The target is the molybdopterin synthase sulfur carrier subunit from Actinomycetes.

Target sequence: MNETKTIRVRYWAAARSAAGVAEESVDVPGPLSLAELRAEVAQRHPDSRLPDVIAVCSVLIGDRPVSSGDPGAVVVRPGDTVEFLPPFAGG

Starting binder: PLEEIAAFVATFKDEPYRGFLTLIISQIRSNQYQVEHLGLSRRQRREREEAIAGFKEKLAKVLARYRAQQ

Here is the predicted structure of the unmutated complex.
Amino acid sequence: MNETKTIRVRYWAAARSAAGVAEESVDVPGPLSLAELRAEVAQRHPDSRLPDVIAVCSVLIGDRPVSSGDPGAVVVRPGDTVEFLPPFAGG
Amino acid sequence: PLEEIAAFVATFKDEPYRGFLTLIISQIRSNQYQVEHLGLSRRQRREREEAIAGFKEKLAKVLARYRAQQ
């Protein structure tokens, strides 16, 4: 039932525009750091603004916001949904 | 009552939740401002309204998660 080898990635606002899609699935062999996930996502969209945008995004894993600490210490597991929200607000 | 939710969130002591919820609220406000004050095409208006709906749904889910852990 559960997707044990994929991570669902969702993009909001400028990240969605840069990715060209609202979400995608990333096949992974097992748990990885948030830093590694950002690198994988960036590699999938090399000719876009997405690498620059996701570097400054706030991150949500399973509706829990990630603290601003060390992204290399944050673990993402197969079956997780990771969401990127850039800090751009107008108005 | 977005303003009431914003005031409530501003009192939160849990920094990741306060920061993220504040950001979502800012996104809602920005998109609402654009719909109300800019000369948007029909497509652009629809995109902003869809974004508002999506952010409102996410706001509710993250807020519910925060409240559940209190």

All structures and binding effects described here come from computation, not from measurement.

## Mutant 1

Q: In the binder's helix 3, K61 rests against target D63, and R65 lies against target R64 despite their like charges. How does K61M with R65P compare with the starting design, our first incumbent?

A: It is predicted to bind much more weakly and is dropped. No reliable pose emerges. Proline probably disrupts the helix, though the swaps are not tested apart.

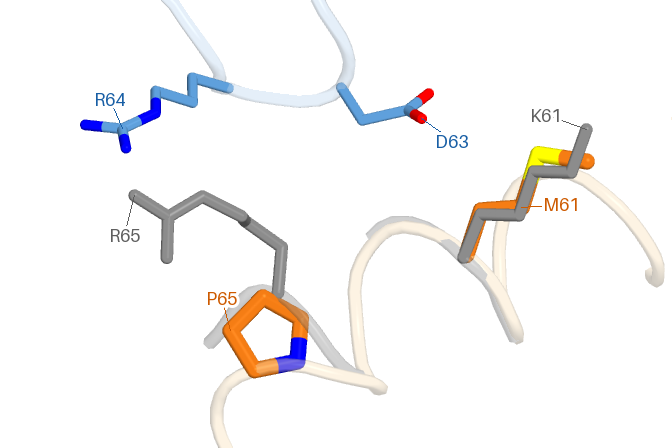
R65P and K61M laid onto the incumbent's pose by target D63 and R64, with old side chains gray, new ones orange and target residues blue. The close-ups each come from a single predicted structure, whose polar contacts are dashed; some don't hold up in repeat predictions, and the text doesn't count them.

## Mutant 2

Q: Binder L23, in helix 2, sits against target L85 and P87. What does L23H do?

A: Predicted binding is far weaker, so leucine stays. Histidine keeps target P87 but loses L85, and binder F20 loses target V59. A polar ring seems poorly suited to this nonpolar patch.

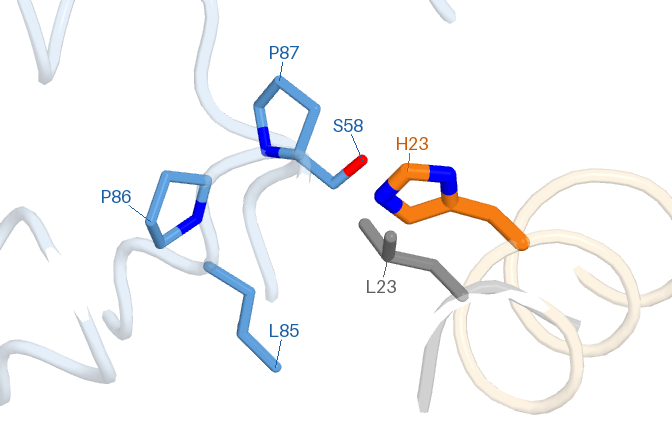
L23H with target S58, L85, P86 and P87.

## Mutant 3

Q: Binder S30, in helix 2, has no steady contact with the target. What follows from S30V?

A: Predicted binding is about the same, and the incumbent stands. Valine only grazes target A89, probably burying too little surface to matter.

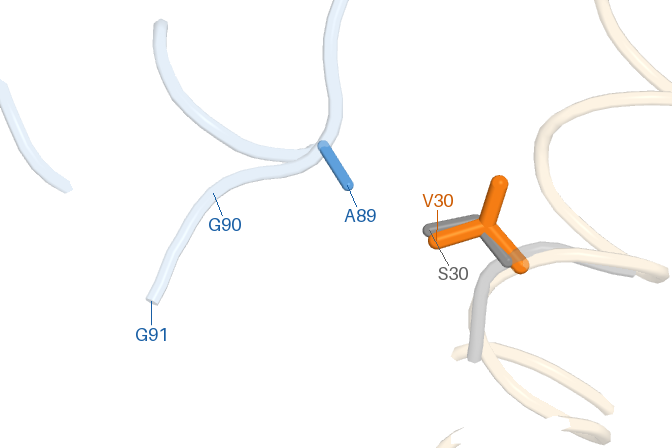
S30V near target A89, G90 and G91.

## Mutant 4

Q: Binder Y33, in helix 2, makes no lasting target contact, while R65 adjoins target R64. How does Y33F with R65H fare?

A: This mutant is predicted to bind more weakly and is set aside. F33 remains off the interface, H65 meets target D63 and R64, and binder K58 loses target W12. That loss may outweigh any relief of charge repulsion, but neither swap can be singled out.

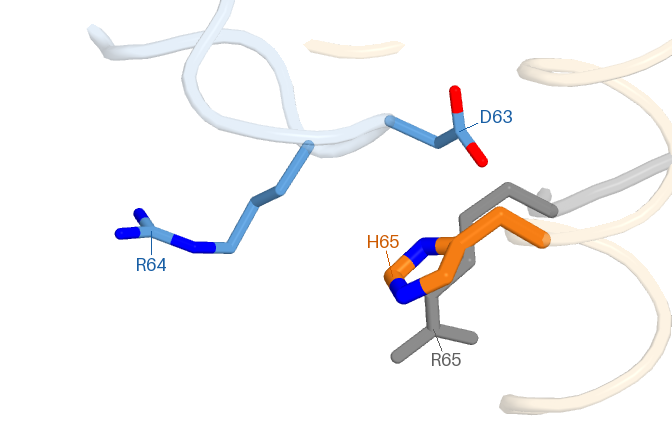
R65H beside target D63 and R64.

## Mutant 5

Q: Binder Q69, near the end of helix 3, has no steady partner on the target. What happens with Q69E?

A: The mutant is predicted to bind more tightly and becomes the incumbent. E69 forms a salt bridge with target R64. The likely benefit is a negative partner for an arginine that also faces the binder's positive R65.

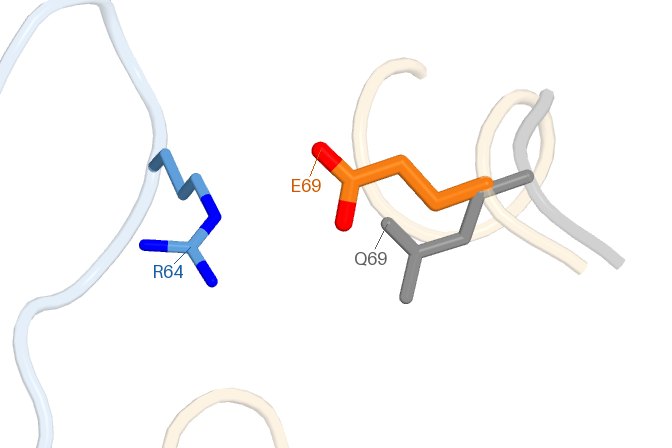
Q69E with target R64.

## Mutant 6

Q: Binder L23 touches target L85 and P87, and binder K61 touches target D63. What comes of pairing L23H with K61I?

A: The pair is predicted to bind much more weakly, so neither is kept. Both positions retain their partners, and H23 adds a hydrogen bond to the backbone of target P86. Among other shifts, target D63 trades its salt bridge from binder K58 to R65. Given mutant 2, histidine is the likelier cause: a hydrogen bond may not repay the burial of a polar ring.

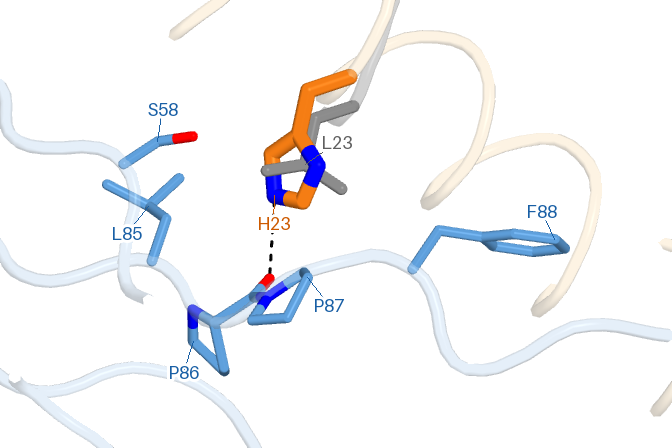
L23H among target S58, L85, P86, P87 and F88.

## Mutant 7

Q: Binder F20, in helix 2, nestles among target S58, V59, L60, P65 and L85. What is the effect of F20M?

A: Tighter binding is predicted, and M20 is carried forward. Methionine touches the same residues, while target L85 gains binder I24 and loses Q27 and F55. A flexible nonpolar chain may fit this largely strand-built surface better than a rigid ring, though the contacts alone do not settle it.

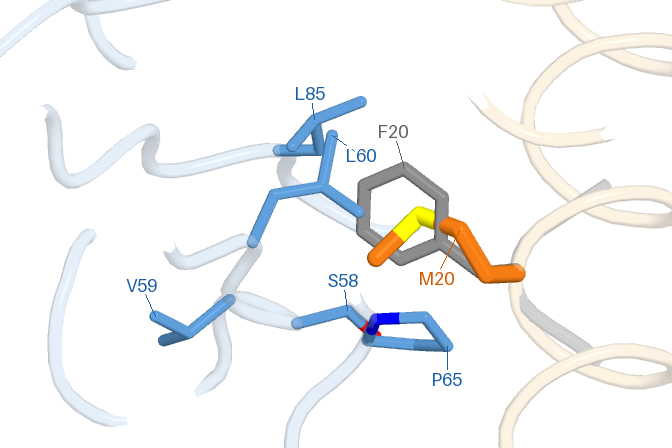
F20M among target S58, V59, L60, P65 and L85.

## Mutant 8

Q: In the incumbent's helix 2, Q27 hydrogen bonds to the backbone of target P86 and F88 and touches A89, which binder S30 just brushes. How does Q27H with S30G compare?

A: It is predicted to bind more tightly and takes over as incumbent. H27 keeps the bond to target P86 and lies against F88, which G30 skims. Ring-against-ring packing may help, but the gain belongs to the swaps jointly.

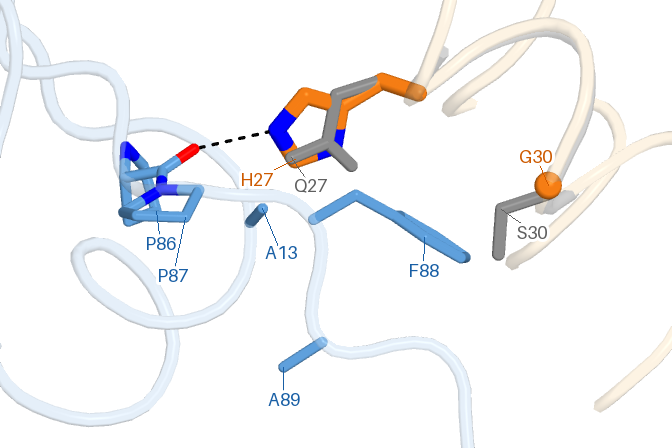
Q27H and S30G with target A13, P86, P87, F88 and A89.

## Mutant 9

Q: Binder Y17, early in helix 2, leans on target P65. What does Y17P bring?

A: Far weaker binding is predicted, and tyrosine remains. The mutant cannot be placed with confidence. Proline removes the aromatic ring and may also distort the start of the helix.

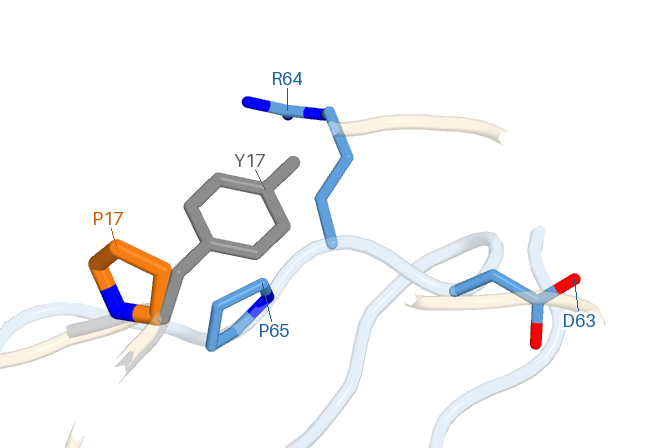
Y17P laid onto the incumbent's pose by target D63, R64 and P65.

## Mutant 10

Q: Binder M20 contacts target S58, V59, L60, P65 and L85. In helix 3, K58 lies along target W12 and L60, near the like-charged R10, and forms salt bridges with D63 and E83. What about M20F with K58H?

A: This mutant is predicted to bind much more weakly and is discarded. F20 keeps the same partners. H58 touches target W12 and hydrogen bonds to E83, but the salt bridges vanish. Losing them probably compounds the cost of undoing mutant 7.

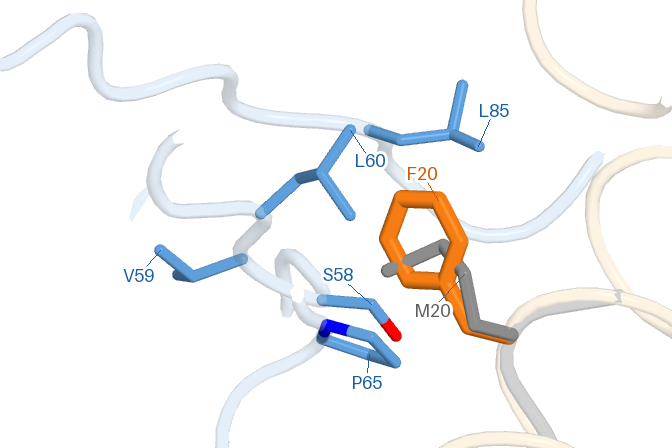
M20F with target S58, V59, L60, P65 and L85.

## Mutant 11

Q: Binder F55, in helix 3, meets target W12. How does F55W fare?

A: Modelled binding hardly changes, so F55 stays. Tryptophan reaches target L85 as well as W12, while binder L23 loses target P87. The gain and loss may cancel.

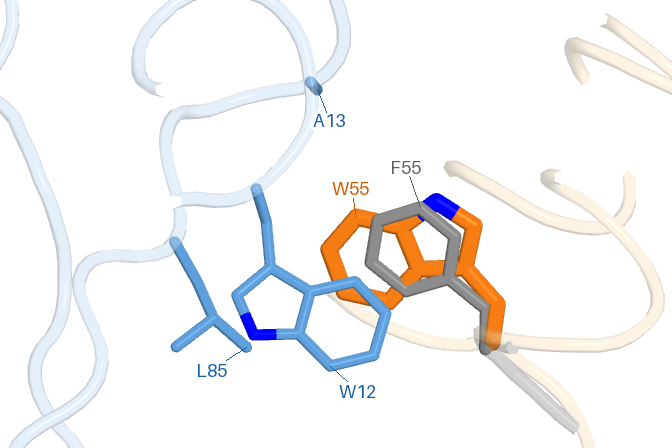
F55W beside target W12, A13 and L85.

## Mutant 12

Q: Binder F12 lies in a loop without steady target contact, and P16, in helix 2, touches target P65 and S67. What results from F12I with P16A?

A: Together they are predicted to bind more tightly, and both join the incumbent. I12 stays off the interface and A16 keeps proline's partners, so the contacts do not explain the gain. The loop and helix start may simply settle better.

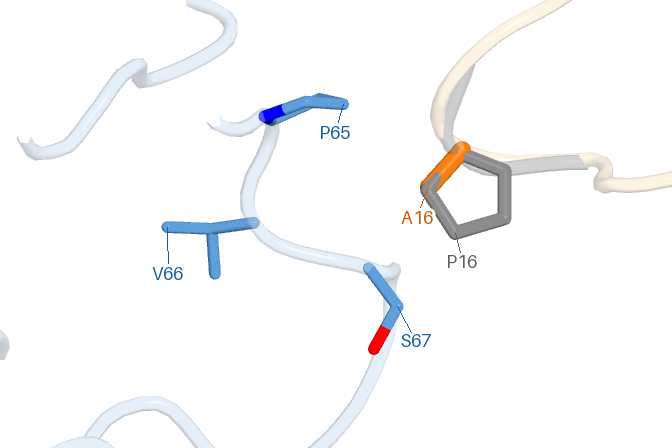
P16A near target P65, V66 and S67.

## Mutant 13

Q: Binder S26, in helix 2, makes glancing contact with target F88. What does S26A do?

A: It leaves predicted binding essentially level and is not adopted. Alanine sits more fully against target F88, and binder L23 picks up target P86, but these additions seem too minor to count.

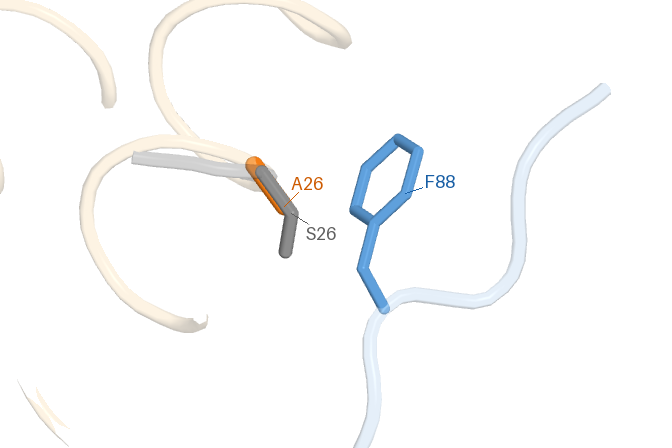
S26A with target F88.

## Mutant 14

Q: Binder K58 pairs with target D63 and E83 while lying against W12 and L60, close to R10. What happens with K58F?

A: The mutant is predicted to bind more weakly, so lysine is retained. Phenylalanine touches target W12, L60 and E83, and packing around target L85 rearranges. As in mutant 10, the salt bridges are gone, suggesting that packing alone cannot replace lysine's charge.

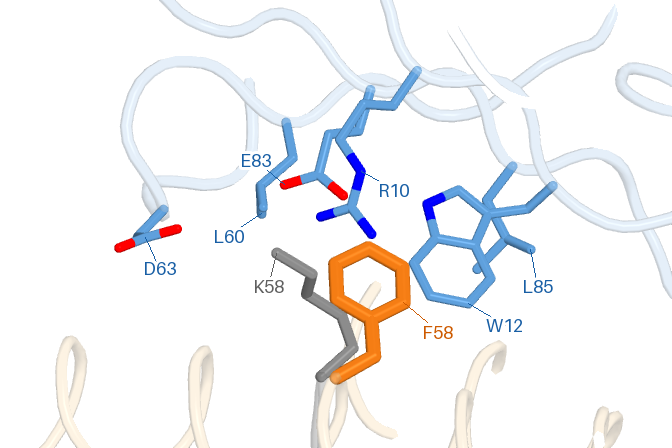
K58F among target R10, W12, L60, D63, E83 and L85.

## Mutant 15

Q: Binder A16 rests on target P65 and S67. How does A16V compare?

A: The two are predicted to bind about equally, and alanine stays. Valine adds target V66, and binder R65 hydrogen bonds to the backbone of target G62. The site apparently tolerates extra bulk without rewarding it.

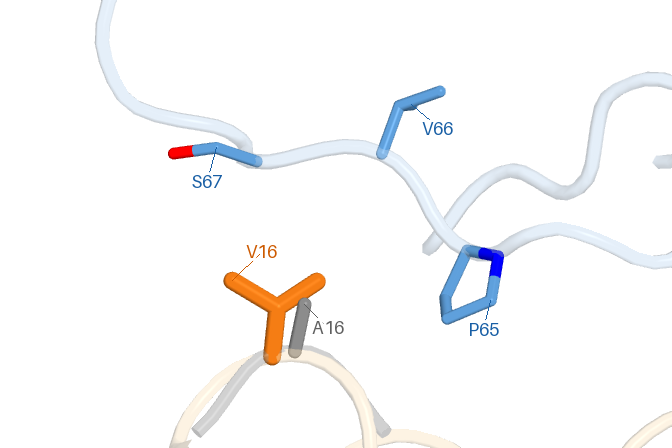
A16V beside target P65, V66 and S67.

## Mutant 16

Q: Binder N31, in helix 2, scarcely reaches target F88, while V62, in helix 3, sits on target L60. What follows from N31F with V62K?

A: Predicted binding is much weaker, and the incumbent holds. F31 meets target A13 and F88, while K62 leaves L60 for a salt bridge with target D63. The pose shifts, taking binder A16 and Y17 off target P65. A charge at a nonpolar site, the new ring, or both may displace the binder.

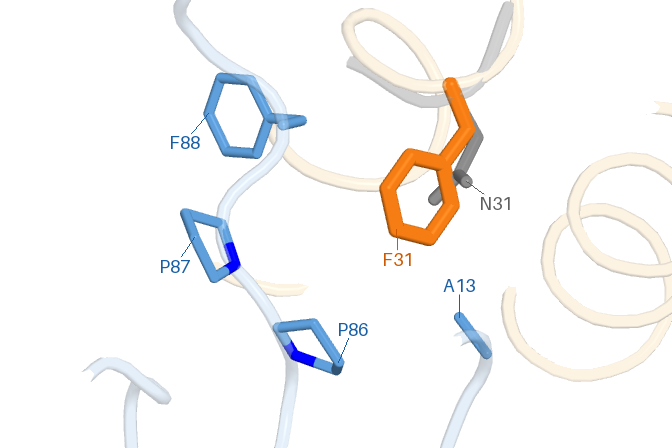
N31F with target A13, P86, P87 and F88, the old binder laid onto the new pose.

## Mutant 17

Q: Binder S26 brushes target F88, and R65 now lies against target D63 and R64. What is the effect of S26D with R65Q?

A: Little changes in predicted binding, and neither swap is kept. Both positions hold their contacts, though binder L23 loses target P87. A positive charge at position 65 appears dispensable here.

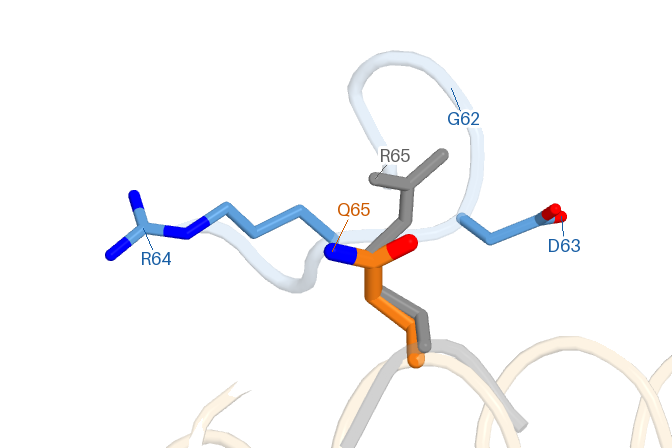
R65Q near target G62, D63 and R64.

## Mutant 18

Q: Binder Q34, in helix 2, lightly touches target F88. What does Q34Y bring?

A: It is predicted to bind about as tightly as the incumbent, which stays. Tyrosine lies against target F88, G90 and G91 and hydrogen bonds to the G91 backbone, while binder R65 loses target D63. The target's glycine tail may be too mobile to reward these contacts.

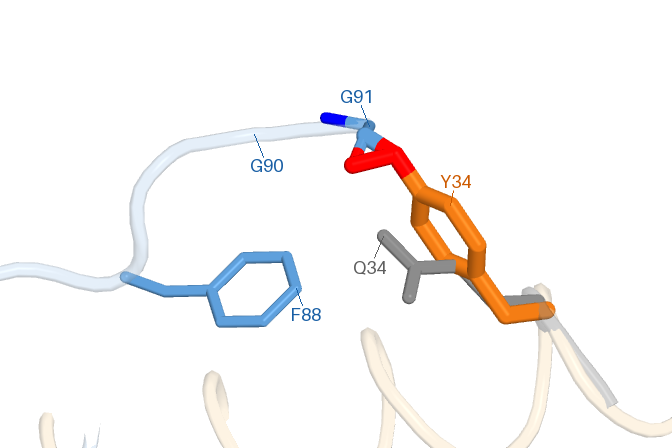
Q34Y with target F88, G90 and G91.

## What the predictions favor

The best design is mutant 12, which carries F12I, P16A, F20M, Q27H, S30G and Q69E and is predicted to bind far more tightly than the start.

Final binder: PLEEIAAFVATIKDEAYRGMLTLIISHIRGNQYQVEHLGLSRRQRREREEAIAGFKEKLAKVLARYRAEQ

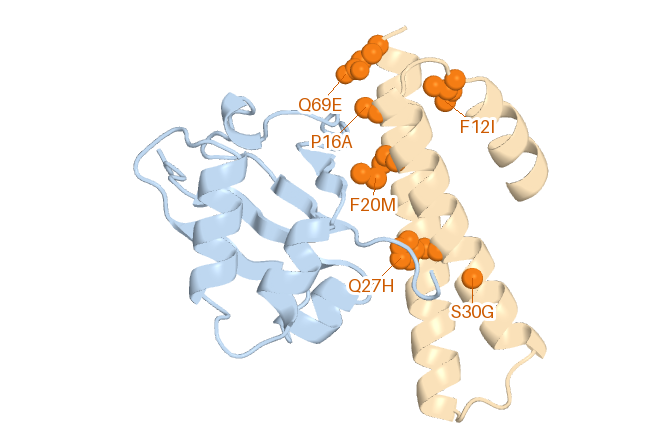
The final complex, with the target pale blue, the binder pale orange and side chains that differ from the start as orange spheres.

The predictions favor a nonpolar center over target L60, P65 and L85. Helix 2 supplies flexible methionine at 20 and aliphatic side chains at 23 and 24. On one flank, binder A16 and Y17 cover target P65. On the other, H27, introduced with G30, engages the backbone of target P86 and the ring of F88.

On helix 3, they favor an aromatic ring at 55 against target W12, a small nonpolar residue at 62 against target L60, and complementary charges: lysine at 58 for target D63 and E83, and glutamate at 69 for target R64.

They disfavor histidine at binder position 23, an uncharged ring at 58 and proline at 17. Proline at 65 and lysine at 62 are also suspect, though each appears only alongside another swap. Extra contact with the target's tail from positions 26, 30 or 34 does not by itself bring a predicted gain.